Nanobody mutations against an ATP synthase delta/epsilon domain

A methionine on one of the target's strands lies at the heart of this site, surrounded by side chains from the nanobody's CDR1, framework and CDR3. The target is the ATP synthase F1 complex delta/epsilon subunit N-terminal domain-containing protein from the Parcubacteria group. Every structure here is predicted, and every binding outcome is inferred from those models without any measurement.

Target sequence: MLCKILSPKGIEFEGEAKSFNVKTRVGEITILDHHHPLMTILERGSGIIETASGEHREIPIQSGFLEVSPANKLTVLVQ

Starting nanobody: QVQLVESGGGLVQAGGSLRLSCAASGRGFTIVAMAWFRRAPGKEREFVAAIDWSNGRTYYTDSVKGRFTISRDHAKNTVSLQMNSLRPEDTAVYYCAASSDRVSTGELTVSWGQGTRVTVSA

Backbone model:
């Protein structure tokens, strides 16, 4: 899936990702390829990206917003 | 299921302002967030702004920061988008969206409005 993660500092991640794991208001979720459309508020914690190469990256999150589009694109705004 | 009714679209000159409104109604659901998206002619739908329904924290796409303001009215279950300093590239159909959970199960769903057209002329 195409993934773009933005913070007030700029782009934290942009590229193909295998998964994104994050804490939301309704619980911890993992977004994989072909996840159905979704939008929700992110809770304090860590966002974990598994990149296309299999590397894991951690993004610290105080608060945020997540949207999964019908086009298999993940957009994340973090603070 | 949450039902959304948008209003406030229209034709405006560049540099002008419009205020969009979206009223949410339904039963058995709690709103988590509301948002505005837009689709310009020949383009994919893009995120514009969102508001956390519980605490009012806001999120904006870069191209509208400082020009657009999203706000909420808890009493009316209404989200608004104040659009100032409008540009021709803001021309689009604007869609209201709501993320809500079912009170009995906590199931999260997304509902969409039919859209309201905004045209910004040079």
């Amino acid at each position: 899936m195409l993934c773009k993660i933005l913070s007030p500092k700029g782009i934290e991640f942009e590229g193909e990702a295998k998964s994104f794991n994050v804490k939301t208001r309704v619980g911890e979720i993992t977004i994989l390829d072909h996840h159905h459309p979704l939008m929700t508020i992110l809770e304090r914690g860590s966002g974990i990206i598994e990149t296309a190469s299999g590397e894991h990256r951690e993004i610290p999150i105080q608060s945020g917003f997540l949207e999964v589009s019908p086009a298999n694109k993940l957009t994340v705004l973090v603070q | 299921q949450v039902q959304l009714v948008e209003s406030g679209g229209g034709l405006v000159q560049a540099g002008g302002s419009l205020r969009l409104s979206c009223a949410a109604s339904g039963r058995g659901f709690t709103i988590v967030a509301m948002a505005w998206f837009r689709r310009a002619p020949g383009k994919e739908r893009e995120f514009v702004a969102a508001i956390d329904w519980s605490n009012g924290r806001t999120y904006y796409t870069d191209s509208v920061k400082g020009r657009f303001t999203i706000s909420r009215d808890h009493a009316k279950n209404t989200v608004s988008l104040q659009m100032n300093s409008l540009r021709p590239e803001d021309t689009a159909v604007y869609y209201c969206a709501a993320s809500s959970d079912r009170v009995s199960t906590g199931e999260l769903t997304v509902s969409w409005g039919q859209g309201t057209r905004v045209t910004v002329s040079a």

Numbering is sequential along each chain and follows no antibody scheme. In the starting model, that methionine, Met39, meets binder Ala35, Phe37, Ala97, Ser99 and Val110. CDR2 covers target Arg25, Ile41 and the surface around Phe65, while framework Glu44 and Arg45 pair with target Lys73 and Glu67. Each design is made from the best one so far, called the template.

1. Arg57Ile, in CDR2, improves predicted binding. The arginine hydrogen bonds to target Gln79, whereas isoleucine only grazes Gln79 and Ser63. Meanwhile, binder Tyr59 gains a hydrogen bond to target Ser63. The benefit may therefore be indirect, with the shorter side chain letting the nearby tyrosine settle against the strand. This design becomes the template.

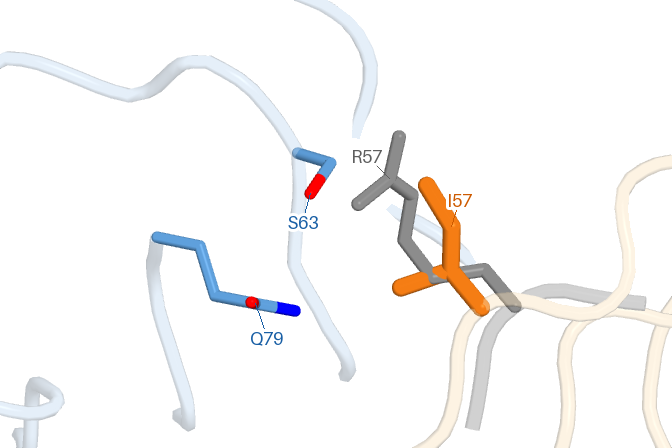
Arg57Ile beside target Ser63 and Gln79, with the old side chain in gray, the new one in orange and target residues in blue. Here and below, any dashes link polar atoms that lie close in one sampled model; the text follows the consensus of the predictions, so the two can differ.

2. Asp52Ile makes predicted binding far weaker. This CDR2 aspartate forms a salt bridge with target Arg25 and rests against Ile41. Isoleucine might suit the hydrophobic neighbour, but it cannot pair with the arginine. The variant has no reliable bound model, so the need for a short, acidic side chain here is an inference. The template keeps Asp52.

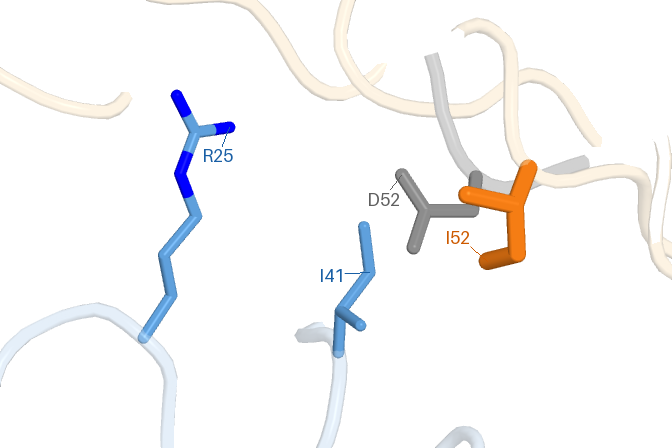
Asp52Ile with target Arg25 and Ile41.

3. Asp52Tyr/Val110Ile is a much poorer predicted binder and is dropped. Tyrosine removes the charge facing target Arg25, while isoleucine enlarges a CDR3 residue that lies against target Leu38 and Met39. The complex cannot be modelled with confidence. Design 2 makes the loss of Asp52 a likely cause, but either mutation could contribute.

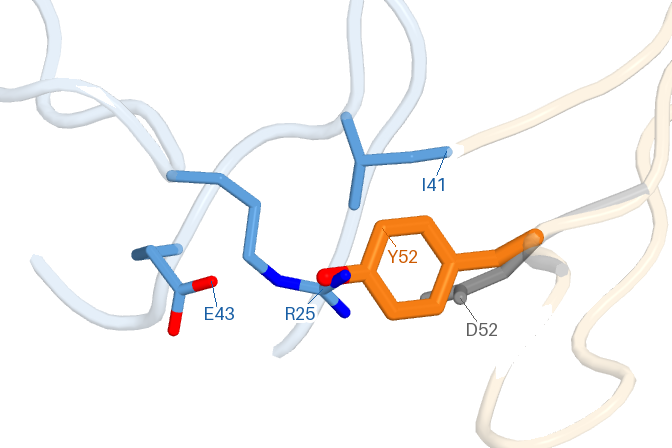
Asp52Tyr laid onto the template's pose, with target Arg25, Ile41 and Glu43.

4. With Asp52Tyr/Ser54Glu, predicted affinity is far lower. Both original CDR2 residues engage target Arg25, the aspartate through its salt bridge and the serine through a hydrogen bond. Glutamate could in principle offer the arginine another acidic partner, but no dependable bound arrangement emerges. Moving the charge along the loop apparently cannot make up for Tyr52, and the template stands.

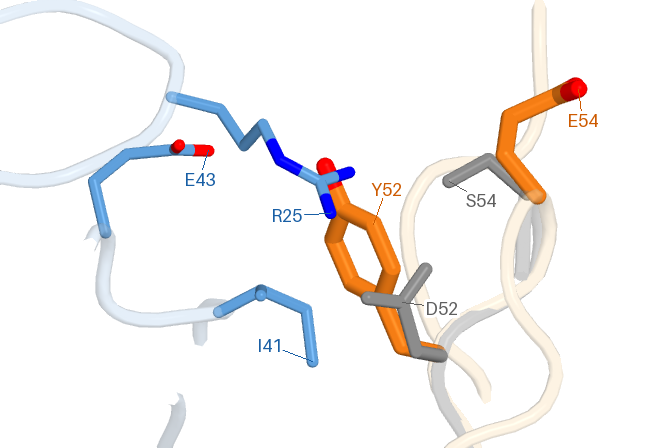
Asp52Tyr/Ser54Glu placed on the template's pose, near target Arg25, Ile41 and Glu43.

5. Ser54Ile leaves predicted binding essentially unchanged. The serine's hydrogen bond to target Arg25 gives way to a packing contact with the same residue. Arginine has a hydrocarbon stem as well as a charged tip, so this may be an even trade, or the hydrogen bond may matter little. The mutation is not carried forward.

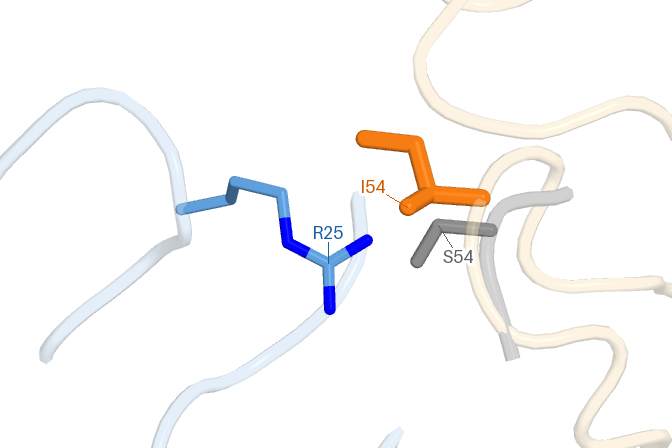
Ser54Ile next to target Arg25.

6. Ala97Tyr is predicted to diminish binding sharply. Ala97 sits at the base of CDR3, in contact with target Met39, and with tyrosine there the nanobody cannot be placed reliably. Several binder residues already surround the methionine, so there is probably no room for an aromatic ring. Ala97 stays.

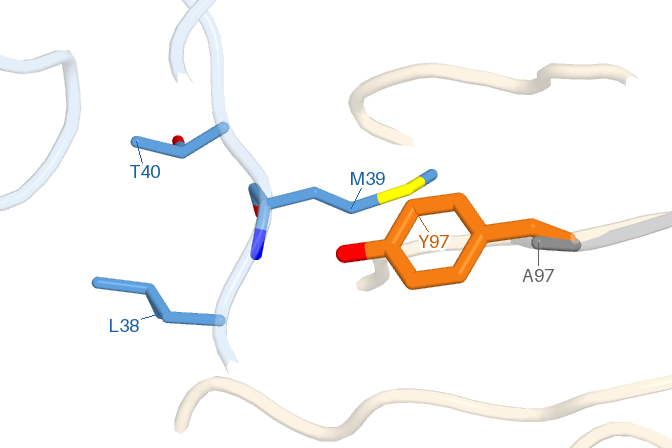
Ala97Tyr overlaid on the template's pose, with target Leu38, Met39 and Thr40.

7. Thr58Ser/Tyr59Gln, in CDR2, greatly reduces predicted binding and is discarded. Thr58 only brushes target Gln79, but Tyr59 spreads over target Gly64, Phe65, Leu77 and Gln79 and hydrogen bonds to Ser63 and the Gly64 backbone. Glutamine can form hydrogen bonds but lacks that broad ring. Losing the tyrosine is the likelier cause, although the mutations come together and yield no trustworthy complex.

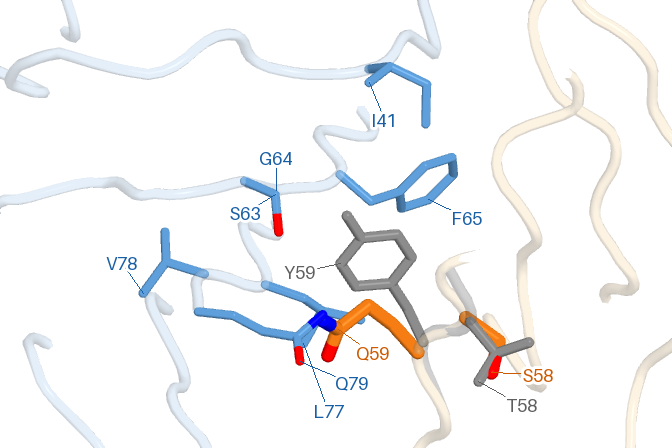
Thr58Ser/Tyr59Gln laid onto the template's pose, with target Ile41, Ser63, Gly64, Phe65, Leu77, Val78 and Gln79.

8. For Asp101Trp/Leu108Trp, both in CDR3, predicted binding is weaker. Trp101 leans on target Val26, which the aspartate hardly reaches. Trp108 keeps the leucine's contacts with target Leu38 and Thr40, adding Val26 and a hydrogen bond to the Met39 backbone. However, binder Tyr59 loses its bond to target Ser63, so the added bulk may shift the nanobody at the expense of CDR2. Neither mutation is kept.

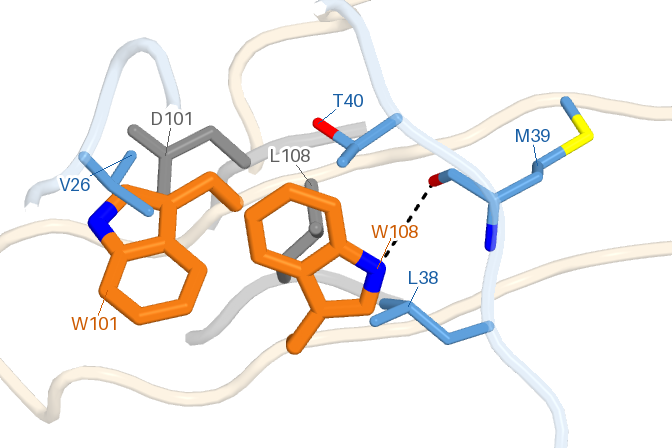
Asp101Trp/Leu108Trp with target Val26, Leu38, Met39 and Thr40.

9. Ala98Val/Ser99Val gives much lower predicted affinity. In the template's CDR3, Ala98 is only marginally in contact with target Met39, while Ser99 sits against it and hydrogen bonds to its backbone. The valines add branched bulk and remove the serine hydroxyl. Either change could disturb the fit, but the model is too uncertain to show how. The template is retained.

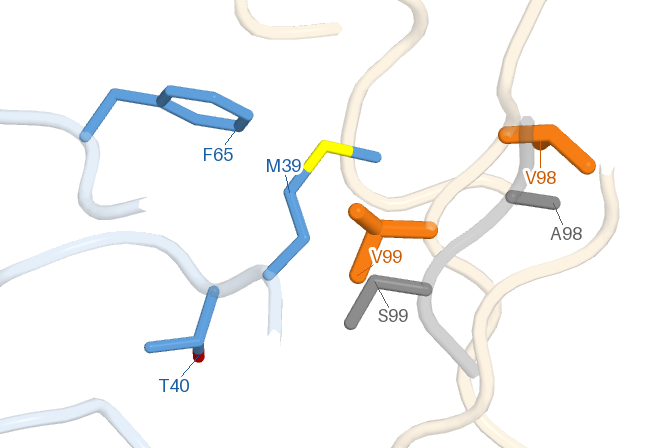
Ala98Val/Ser99Val with target Met39, Thr40 and Phe65.

10. Val32Phe, in CDR1, is a poorer predicted binder. Valine nestles against target Arg25 and Ile41, whereas phenylalanine contacts Val26 instead. The ring seems too large for the valine's place, and its new contact apparently does not repay what is lost. Val32 stays.

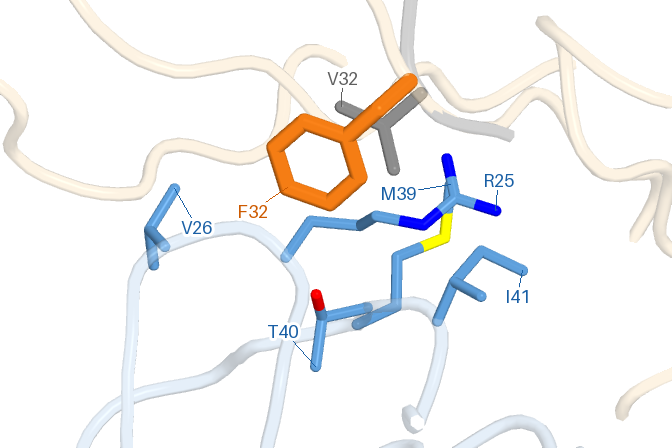
Val32Phe among target Arg25, Val26, Met39, Thr40 and Ile41.

11. Met34Ile/Val110Thr is predicted to boost binding. In CDR1, Met34 skims target Met39, and Ile34 has no consistent target contact. Thr110 touches target Leu38 and Met39 more lightly than valine does, while binder Asp101 now settles against target Val26. These contacts do not readily explain the gain, though a subtle repositioning of the loops is possible. Both mutations enter the template, with their separate effects unknown.

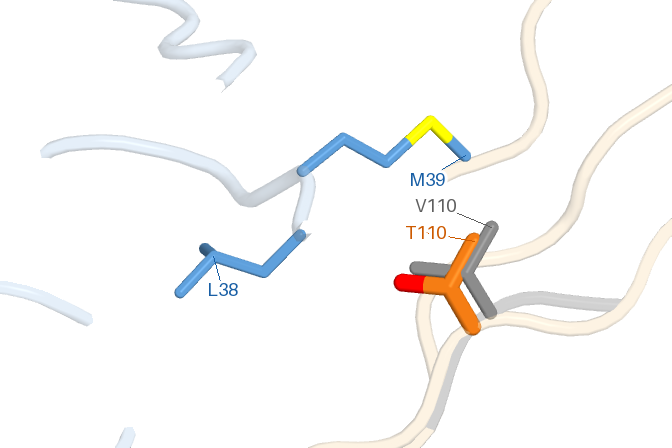
Val110Thr beside target Leu38 and Met39.

12. Asp52Glu/Asp101Arg makes predicted binding much weaker and is set aside. Glu52 preserves the salt bridge to target Arg25 and the contact with Ile41. Arg101 only grazes target Arg25 and Val26, giving up the aspartate's firmer Val26 contact. Binder Thr58 gains a backbone hydrogen bond to target Gln79 and binder Thr110 closes on target Met39, but Tyr59 loses its bond to target Ser63. The longer acid may displace CDR2, or the new positive charge may be unwelcome near Arg25.

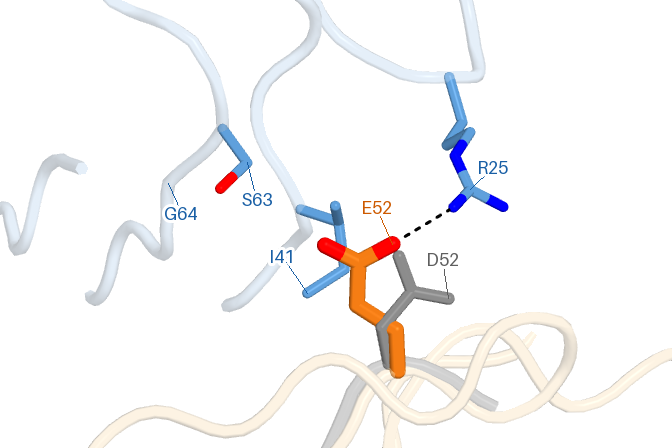
Asp52Glu with target Arg25, Ile41, Ser63 and Gly64.

13. With Val103Glu/Thr110Val, predicted binding is greatly reduced. CDR3 position 103 has no lasting target contact as either residue, and restoring Val110 restores closer packing against target Leu38 and Met39. The contacts offer no clear explanation. A preference for Thr110 would agree with design 11, but the added negative charge could also be responsible. The template stays as it is.

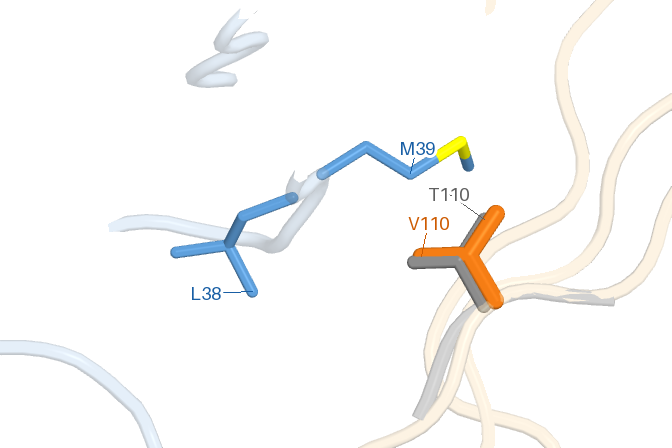
Thr110Val beside target Leu38 and Met39.

14. Ile57His/Ala97Phe is a far poorer predicted binder and is not kept. Ile57 lies at the fringe of target Ser63 and Gln79, while Ala97 directly meets target Met39. No convincing complex is obtained. As in design 6, an aromatic ring at position 97 probably crowds the methionine, though the histidine may add to the loss.

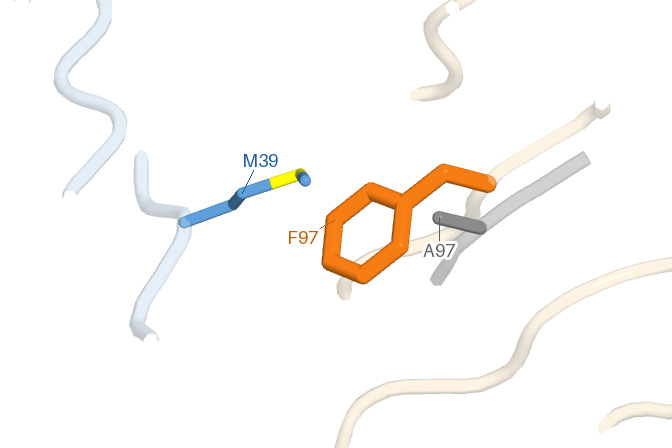
Ala97Phe next to target Met39.

15. Ser54Arg/Val103Lys gives higher predicted affinity. In place of the serine's hydrogen bond, Arg54 lies along target Arg25 and reaches Glu43 to form a salt bridge, which may offset having like charges so close. Lys103, like the valine before it, makes no persistent target contact, but it could act through overall charge or loop shape. Neither mutation can take sole credit, and both join the template.

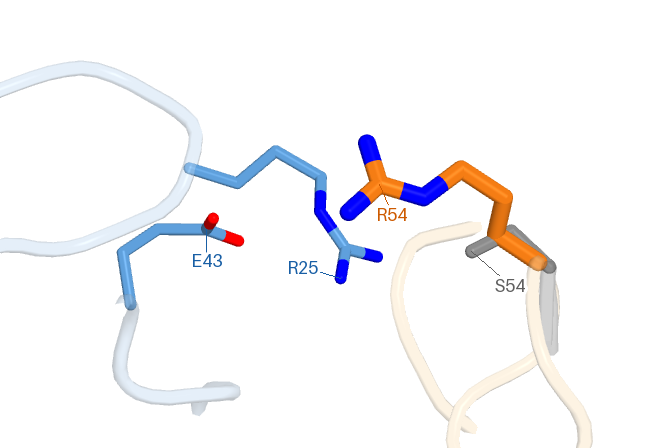
Ser54Arg with target Arg25 and Glu43.

16. Ala33Asp, in CDR1, is predicted to diminish binding severely. Aspartate keeps the alanine's contact with target Ile41 and adds hydrogen bonds to Thr40 and the Ile41 backbone, while binder Tyr59 loses its bond to target Ser63. Fitting a larger, charged group against a hydrophobic residue probably costs more than the new bonds return. The template keeps Ala33.

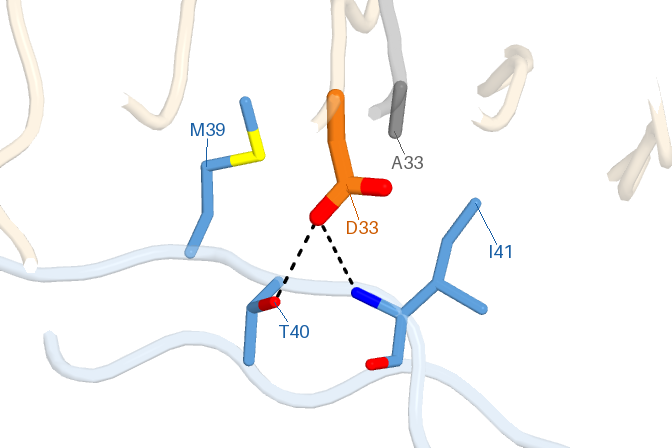
Ala33Asp with target Met39, Thr40 and Ile41.

17. After Arg54Lys/Asp101Trp, predicted binding is about the same. Lys54 lacks the salt bridge to target Glu43 and only brushes Arg25. Trp101 contacts target Val26 as the aspartate does, and binder Thr110 gains packing against target Met39. Either the salt bridge is dispensable or the other changes compensate for it. The template is not replaced.

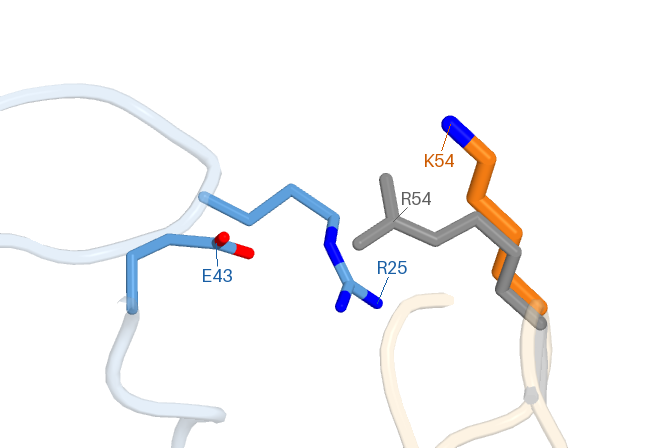
Arg54Lys with target Arg25 and Glu43.

18. Ala33Asn/Ser99Tyr has far weaker predicted binding and is dropped. Asparagine enlarges the residue facing target Ile41, and tyrosine replaces the small serine that bonds to the backbone of target Met39. The variant's placement is unreliable, so its contacts are unknown. Crowding at either position would be consistent with designs 9 and 16.

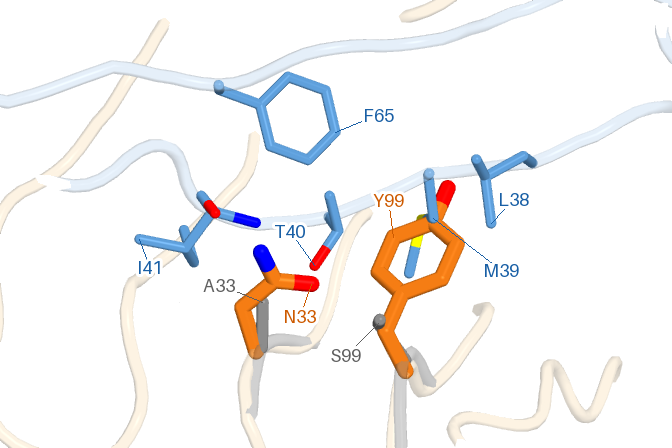
Ala33Asn/Ser99Tyr laid onto the template's pose, with target Leu38, Met39, Thr40, Ile41 and Phe65.

The best overall is design 15, which carries Met34Ile/Ser54Arg/Arg57Ile/Val103Lys/Val110Thr relative to the start. Its predicted binding is far stronger than the starting nanobody's, and its interface is modelled with confidence.

Final nanobody: QVQLVESGGGLVQAGGSLRLSCAASGRGFTIVAIAWFRRAPGKEREFVAAIDWRNGITYYTDSVKGRFTISRDHAKNTVSLQMNSLRPEDTAVYYCAASSDRKSTGELTTSWGQGTRVTVSA

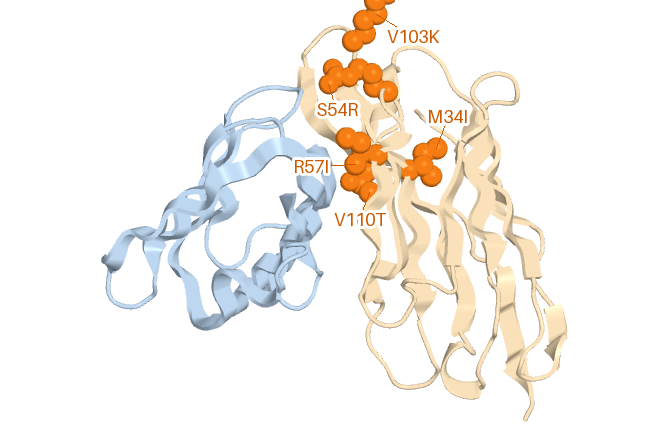
The whole final complex, with the target in pale blue, the binder in pale orange and side chains that differ from the start as orange spheres.

Against this target, the predictions favor small binder residues along the strand bearing Met39 and Ile41: alanine at 33 and 97, a compact valine at 32, and serine at 99 to bond to the target backbone. In CDR2 they favor the short acid Asp52 opposite target Arg25, and Tyr59 across the surface around target Gly64 and Phe65. Binder Ala35, Phe37, Phe47, Ala50 and Leu108 supply further packing, and Glu44 pairs with target Lys73, though none of these is tested alone.

Binder position 54 is more permissive, accepting polar, hydrophobic or basic side chains, and isoleucine is preferred to arginine at 57. Ile34 with Thr110, and Arg54 with Lys103, are supported only as pairs. The predictions argue against aromatic rings at 32 or 97, an acid at 33, and replacing Asp52 or Tyr59. They also suggest caution about extra contacts that come at the cost of the hydrogen bond from binder Tyr59 to target Ser63, since each design seen to make that trade is a poorer predicted binder.